User: The target is a cyclic di-GMP-binding protein from Gammaproteobacteria, possibly just one domain: MTLRGFKPSGVIEFGVRSDEVVTQSTLNLQYTPSPSLIPVQSHLKVFLNDQLMGVQTIEKDQLGKPNQLKMAIDPRYITDFNRIRLEFVGHYQNVCENPANSTLWLEVGKGSSLSLTVQKLPLE
The starting minibinder is: GHVPTYLKYFRFFQVTSEDGITYNFVFRKYDNEPEWKLVYSEASGEDDEEAEEIAEELLRELNAQ

Modelled complex:
């Protein structure tokens, strides 16, 4: 999915069964920041169910190429129905920025995944 | 009582058709099962046949990995 200045958010939804307890959760993001971004000022925020899980700052050596992020997702905030929200905060110049600028983007790649460690609860 | 522990994986895809319809798919796989399954789909338009065709292609690609 492509995150842009005018559409900076993407949402990923997933379910957990009522007889499952999540003990560990890891989000694996593959992302490519536009080569035009200002490093350090640009970042990617990750939320689970409106709770901030982490912030990945965009570094100079990441620009224009695929990068990997492994982020722990706190299982205390995981419920039956979950929303991960990715929020791109991008800058390509210091003043007079246009949110519709075609160089203002971050790509979240198809290589991205979520891994849950689950314990199944006994019924009865 | 031993409590079974297992891994549960999700993969996420956003696909935009030539007609401009955007599809969001979520696939799930348990580590003790051989195949991915579609568990969520959403579209910005109404084309159930196209949505099913795209999802089946993605599922074949996932299961071929």
Where do they meet?

Advisor: The binder's first strand pairs with the target strand around L114 to V118. Its side chains reach hydrophobic target residues such as I12, F14 and L116, and the acidic E20. The binder's third strand faces target E13. All structures and binding effects here are plausible computed guesses, not measurements.

User: Taking the start as the incumbent, what does editing binder P to A at position 4 do?

Advisor: This loop proline makes a backbone hydrogen bond with target K120. The edit brings a large predicted loss, with no reliable docking. Alanine could make the same bond, so proline's rigidity may be what helps.

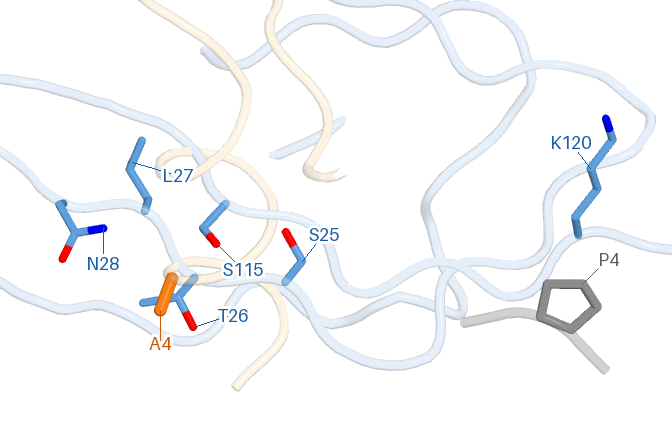
P to A at position 4, overlaid on the incumbent's pose near target K120, with the old side chain gray, the new orange and target residues blue. Dashes in these pictures mark polar contacts in a single prediction; the text goes by what most predictions agree on, which may be fewer bonds.

User: What about T to D at position 5 with R to S at position 11?

Advisor: Binder T5 only grazes target T117 to Q119, while R11 hydrogen-bonds to the backbone of target K110 and S112 and rests on S113. Predicted affinity is lower, and the placement is uncertain. Serine may be too short for those bonds, or aspartate may weaken the strand.

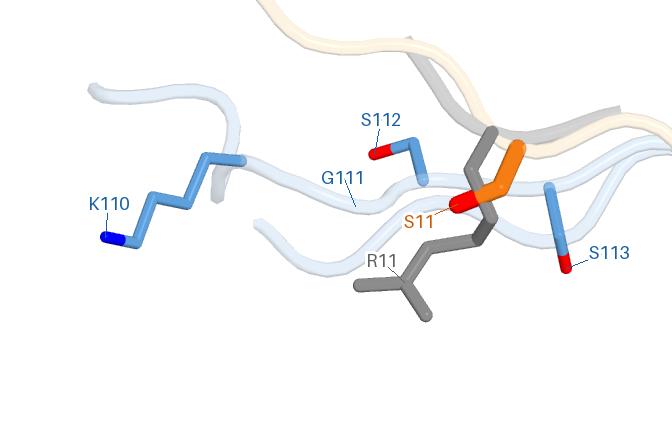
R to S at position 11, with target K110 to S113.

User: And P to K at position 4 with Q to R at position 14?

Advisor: Binder P4 bonds to target K120's backbone, and Q14 touches target M1. This is a predicted loss, without a dependable pose. Removing the proline could explain it, as could adding positive charge near target K120.

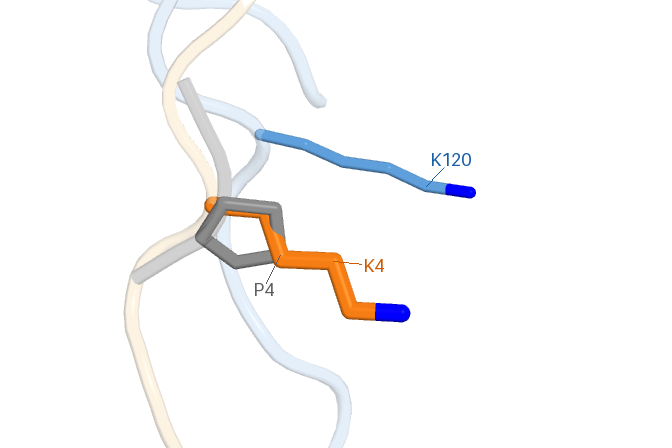
P to K at position 4, beside target K120.

User: How does T to N at position 5 fare with F to A at position 10?

Advisor: Binder T5 makes little contact, whereas F10 sits against target F14, L114 and L116 and pairs with L114's backbone. Predicted affinity is much lower, and no convincing complex forms. Stripping the ring from that hydrophobic patch is the likelier cause.

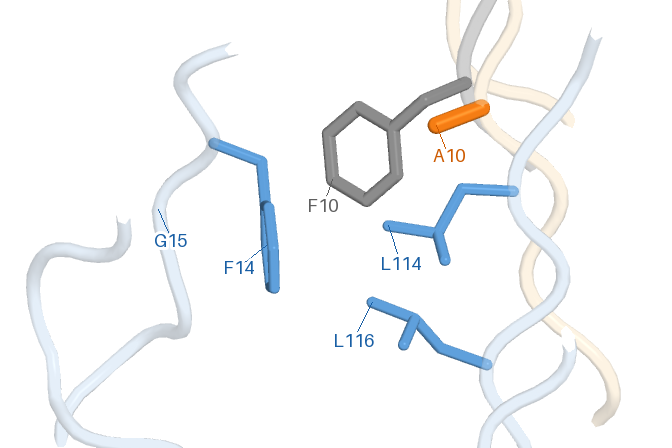
F to A at position 10, with target F14, L114 and L116.

User: Take L to T at position 7 and E to R at position 42.

Advisor: Binder L7 leans on target T117, and E42 sits near the like-charged target E13. The pair gives a predicted gain and becomes the incumbent. Binder R42 forms a salt bridge with E13, while T7 merely brushes the target strand. Binder F12 adds contacts with target L27 and S112, and Y30 loses its hydrogen bond to target E20. Turning repulsion into attraction may help, but so may threonine's preference for strands.

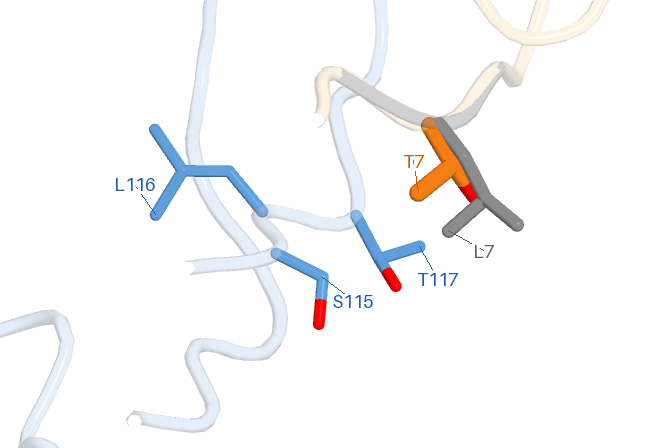
L to T at position 7, with target S115 to T117.

User: What happens with K to I at position 8?

Advisor: Binder K8 forms a salt bridge with target E20, touches V118 and pairs with L116's backbone. Predicted affinity is higher, so I8 joins the incumbent. It keeps the backbone bond and the V118 contact. Binder Y30 regains its bond to target E20, while F12 loses its recent contacts and R11 its bond to target S112. A strand-favoring hydrophobic residue apparently suits this spot better than the salt bridge.

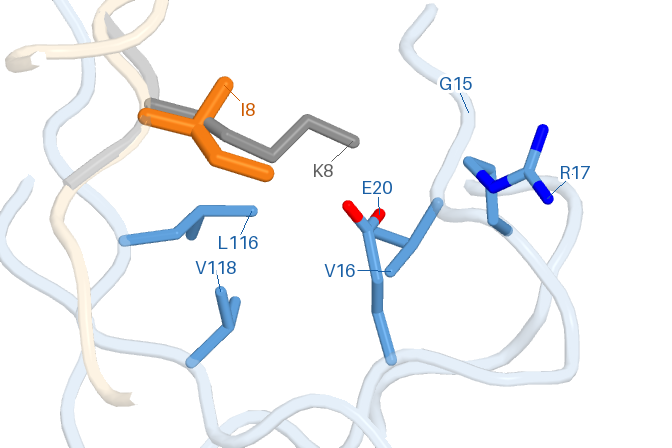
K to I at position 8, with target E20, L116 and V118.

User: Consider V to A at position 3 with F to L at position 13.

Advisor: Binder V3 rests on target Q119, and F13 on target K110. The predicted loss is large. Both new residues make little contact, and the strand slips: binder P4 now pairs with target V118, and Y6 with L116. The larger side chains may help keep the strands aligned.

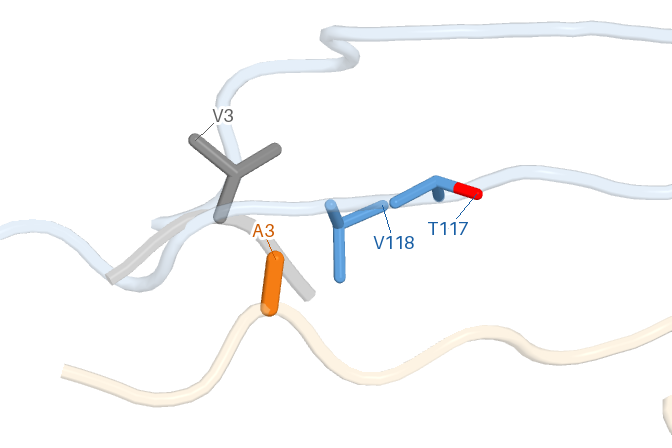
V to A at position 3, with the designs overlaid near target T117 and V118.

User: And Y to I at position 6 with I to D at position 8?

Advisor: Binder Y6 hydrogen-bonds to target E20, lies against E20, V118 and K120, and pairs with V118's backbone. Binder I8 contacts target L116 and V118. Predicted affinity is far lower, with no trustworthy pose. Isoleucine lacks tyrosine's hydroxyl, and aspartate probably brings an unwelcome negative charge near E20.

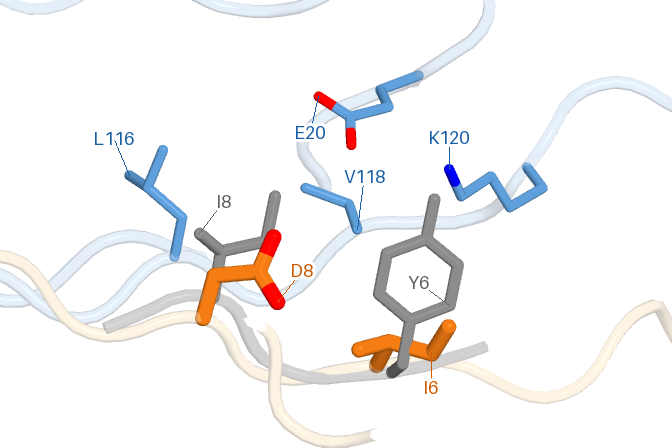
Y to I at position 6 and I to D at position 8, with target E20, L116, V118 and K120.

User: What of Q to F at position 14 with Y to Q at position 40?

Advisor: Binder Q14 touches only target M1, and Y40 hydrogen-bonds to target E13. A predicted gain makes this candidate the incumbent. The new ring spreads across target M1, I12, V108 and G109, while Q40 hardly reaches E13. Binder F12 gains a backbone bond with target S112, though Y9 and Y30 lose contacts. Covering the hydrophobic patch probably drives the gain, but neither edit is tested alone.

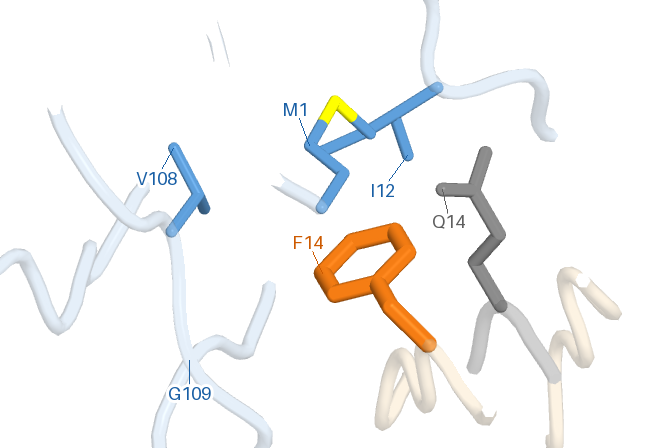
Q to F at position 14, with target M1, I12, V108 and G109.

User: Suppose the edits are Q to Y at position 40 and R to E at position 42.

Advisor: Binder Q40 skims target E13, and R42 forms the salt bridge to it. Predicted affinity is essentially unchanged, so the incumbent stays. Binder Y40 recovers its hydrogen bond to E13, while E42 has no lasting contact. The two ways of engaging E13 may be roughly interchangeable.

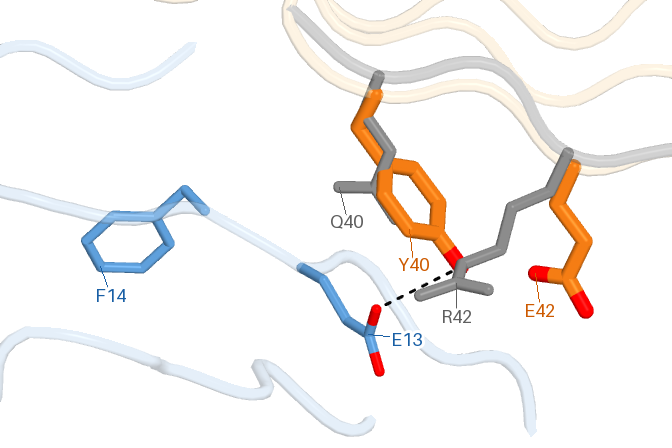
Q to Y at position 40 and R to E at position 42, with target E13 and F14.

User: How about Y to G at position 6 with F to L at position 10?

Advisor: Binder Y6 engages target E20, V118 and K120, and F10 covers target F14, L114 and L116. Together the edits give a predicted loss. Both backbone bonds survive, but G6 has no side-chain contacts and L10 misses L116. Small gains elsewhere apparently cannot replace the two rings.

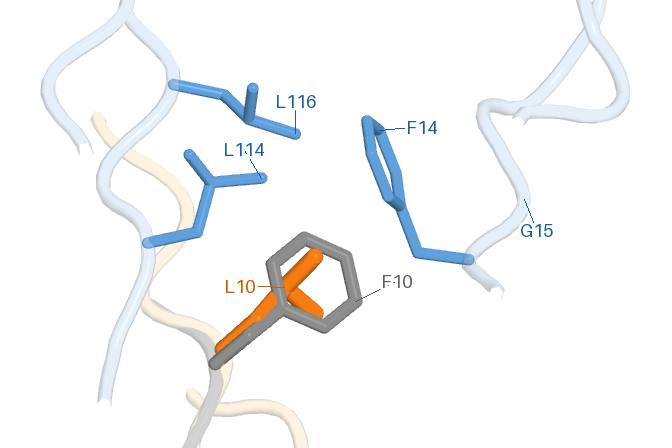
F to L at position 10, with target F14, L114 and L116.

User: And I to W at position 8 with R to V at position 42?

Advisor: Binder I8 contacts target L116 and V118, and R42 pairs with target E13. Predicted affinity is much lower, and the binder has no clear placement. Since an earlier candidate tolerates losing the salt bridge, crowding by tryptophan is a plausible cause, although valine offers E13 nothing in exchange.

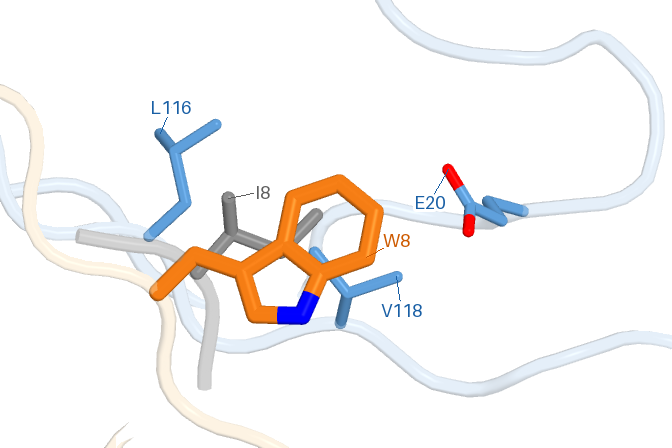
I to W at position 8, with target E20, L116 and V118.

User: What follows from I to L at position 8 with F to R at position 14?

Advisor: Binder I8 lies against target V118, and F14 covers the patch around target I12. The result is a predicted loss. Binder L8 keeps the old contacts and adds packing against target L116, but R14 leaves the patch and sits near the like-charged target K7. That makes arginine the stronger suspect.

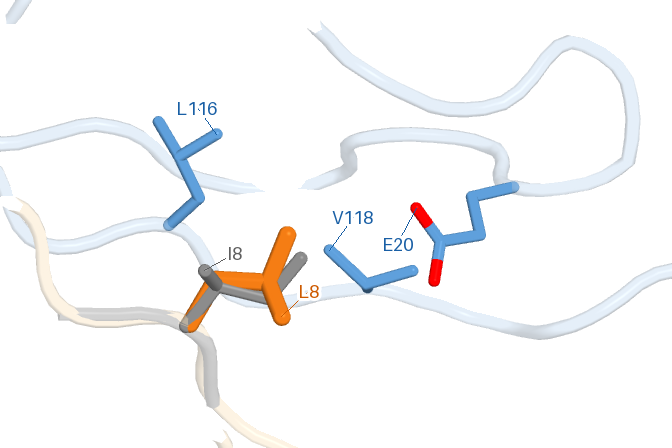
I to L at position 8, with target E20, L116 and V118.

User: Take Y to M at position 9 with F to I at position 14.

Advisor: Binder Y9 grazes target L114 and S115, while F14 reaches target M1, I12, V108 and G109. Predicted affinity is lower. Binder M9 settles on S115, but I14 retains only M1. Hydrophobicity alone seems insufficient without the ring's reach.

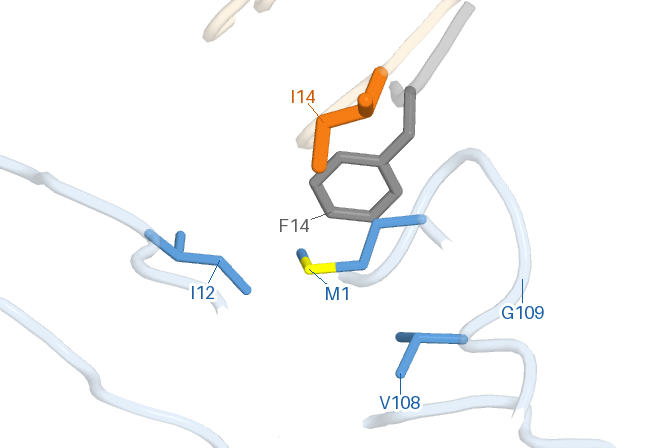
F to I at position 14, with target M1, I12, V108 and G109.

User: What about F to R at position 14 with Q to S at position 40?

Advisor: Binder F14 covers that same patch, and Q40 scarcely meets target E13. This pair is a predicted loss. Binder R14 touches target M1 but lies near target K7, and S40 makes no consistent contact. With little to lose at position 40, the missing ring and charge repulsion are the likely reasons.

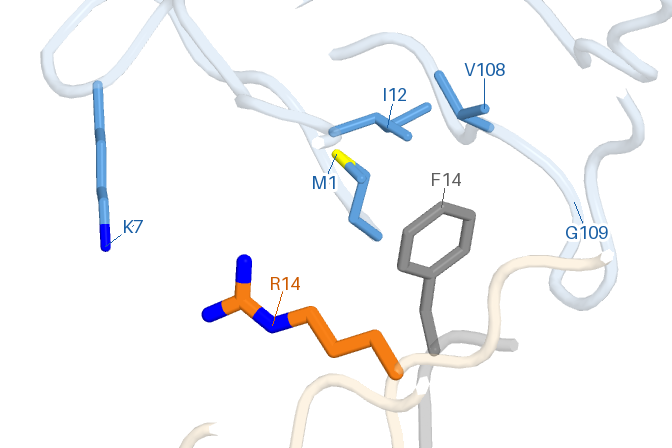
F to R at position 14, with target M1, K7, I12 and V108.

User: And Y to K at position 6 with F to L at position 13?

Advisor: Binder Y6 engages target E20, V118 and K120, and F13 rests on target K110. Predicted affinity comes out lower. Binder L13 still touches K110, whereas K6 keeps only V118 and forms no salt bridge with E20. The lost tyrosine contacts probably matter most.

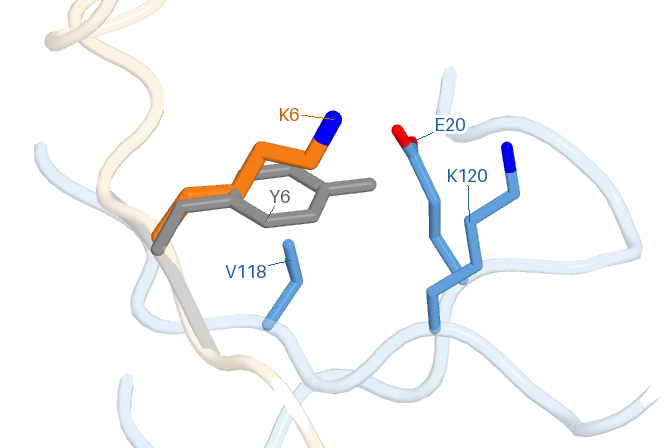
Y to K at position 6, with target E20, V118 and K120.

User: How does I to H at position 8 fare with F to P at position 13?

Advisor: Binder I8 contacts target L116 and V118, and F13 touches target K110. There is a large predicted loss and no credible docking. Histidine puts a polar ring against a hydrophobic surface, and proline tends to disrupt strands, so either could be responsible.

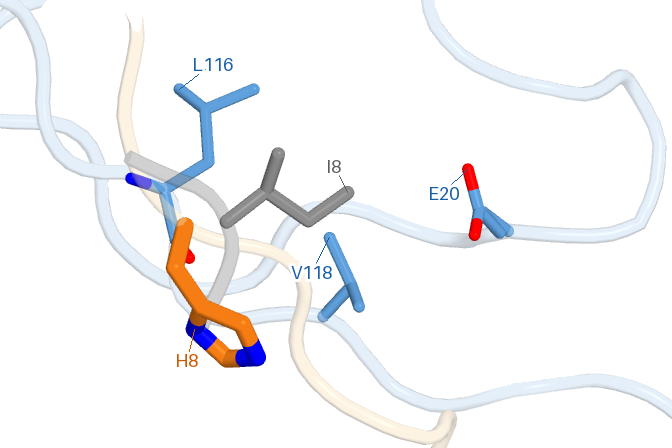
I to H at position 8, overlaid on the incumbent's pose near target E20, L116 and V118.

User: What about P to I at position 4 with T to E at position 5?

Advisor: Binder P4 bonds to target K120's backbone, and T5 lightly touches target T117 to Q119. Predicted affinity is far lower. Binder E5 rests on T117, and the strand slides by two residues: binder H2 pairs with target K120, I4 with V118 and Y6 with L116. Proline lacks a backbone NH, so it may discourage this alternative pairing.

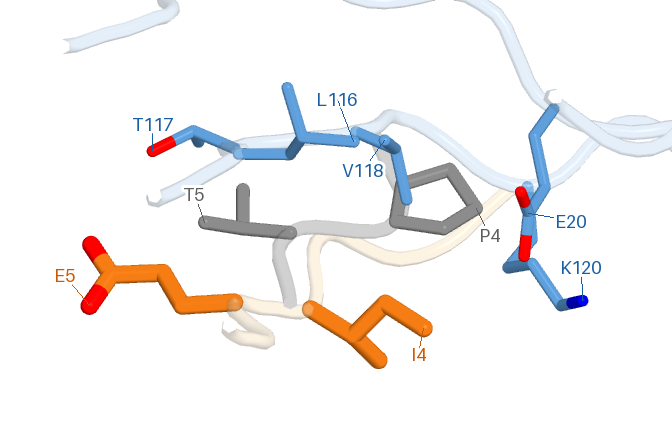
P to I at position 4 and T to E at position 5, with the designs overlaid near target L116 to K120.

User: Which design is best overall?

Advisor: The incumbent with T7, I8, F14, Q40 and R42 has much higher predicted affinity than the start, and a confidently modelled interface: GHVPTYTIYFRFFFVTSEDGITYNFVFRKYDNEPEWKLVQSRASGEDDEEAEEIAEELLRELNAQ

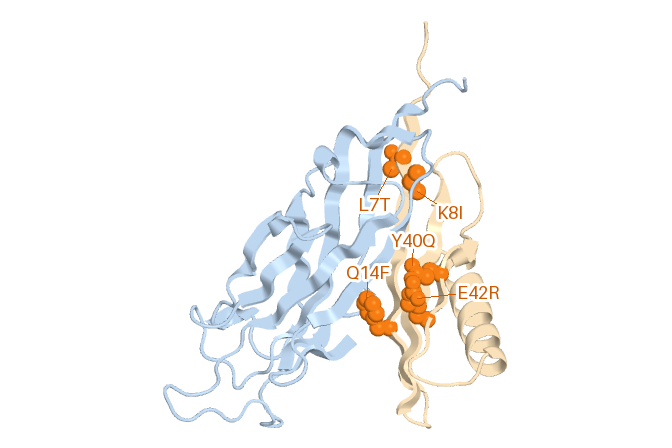
The final complex, with the target pale blue, the binder pale orange and side chains that differ from the start as orange spheres.

User: What does this target want from a binder?

Advisor: The predictions favor a strand paired with target S112 to K120, with proline at binder position 4 apparently keeping it aligned. Along it, they favor tyrosine at 6 for target E20, isoleucine at 8 against V118, and phenylalanines at 10, 12 and 14 over the hydrophobic surface formed by target F14, L114, I12 and V108. Binder V3 and F13 seem worth keeping, and target E13 appears to accept either arginine at 42 or tyrosine at 40.

They disfavor replacing P4, shrinking the aromatic side chains, putting charged, polar or very bulky residues at 8, and placing arginine at 14 near target K7. Most of this rests on paired edits, so only the preferences at positions 4 and 8 have support from a single edit.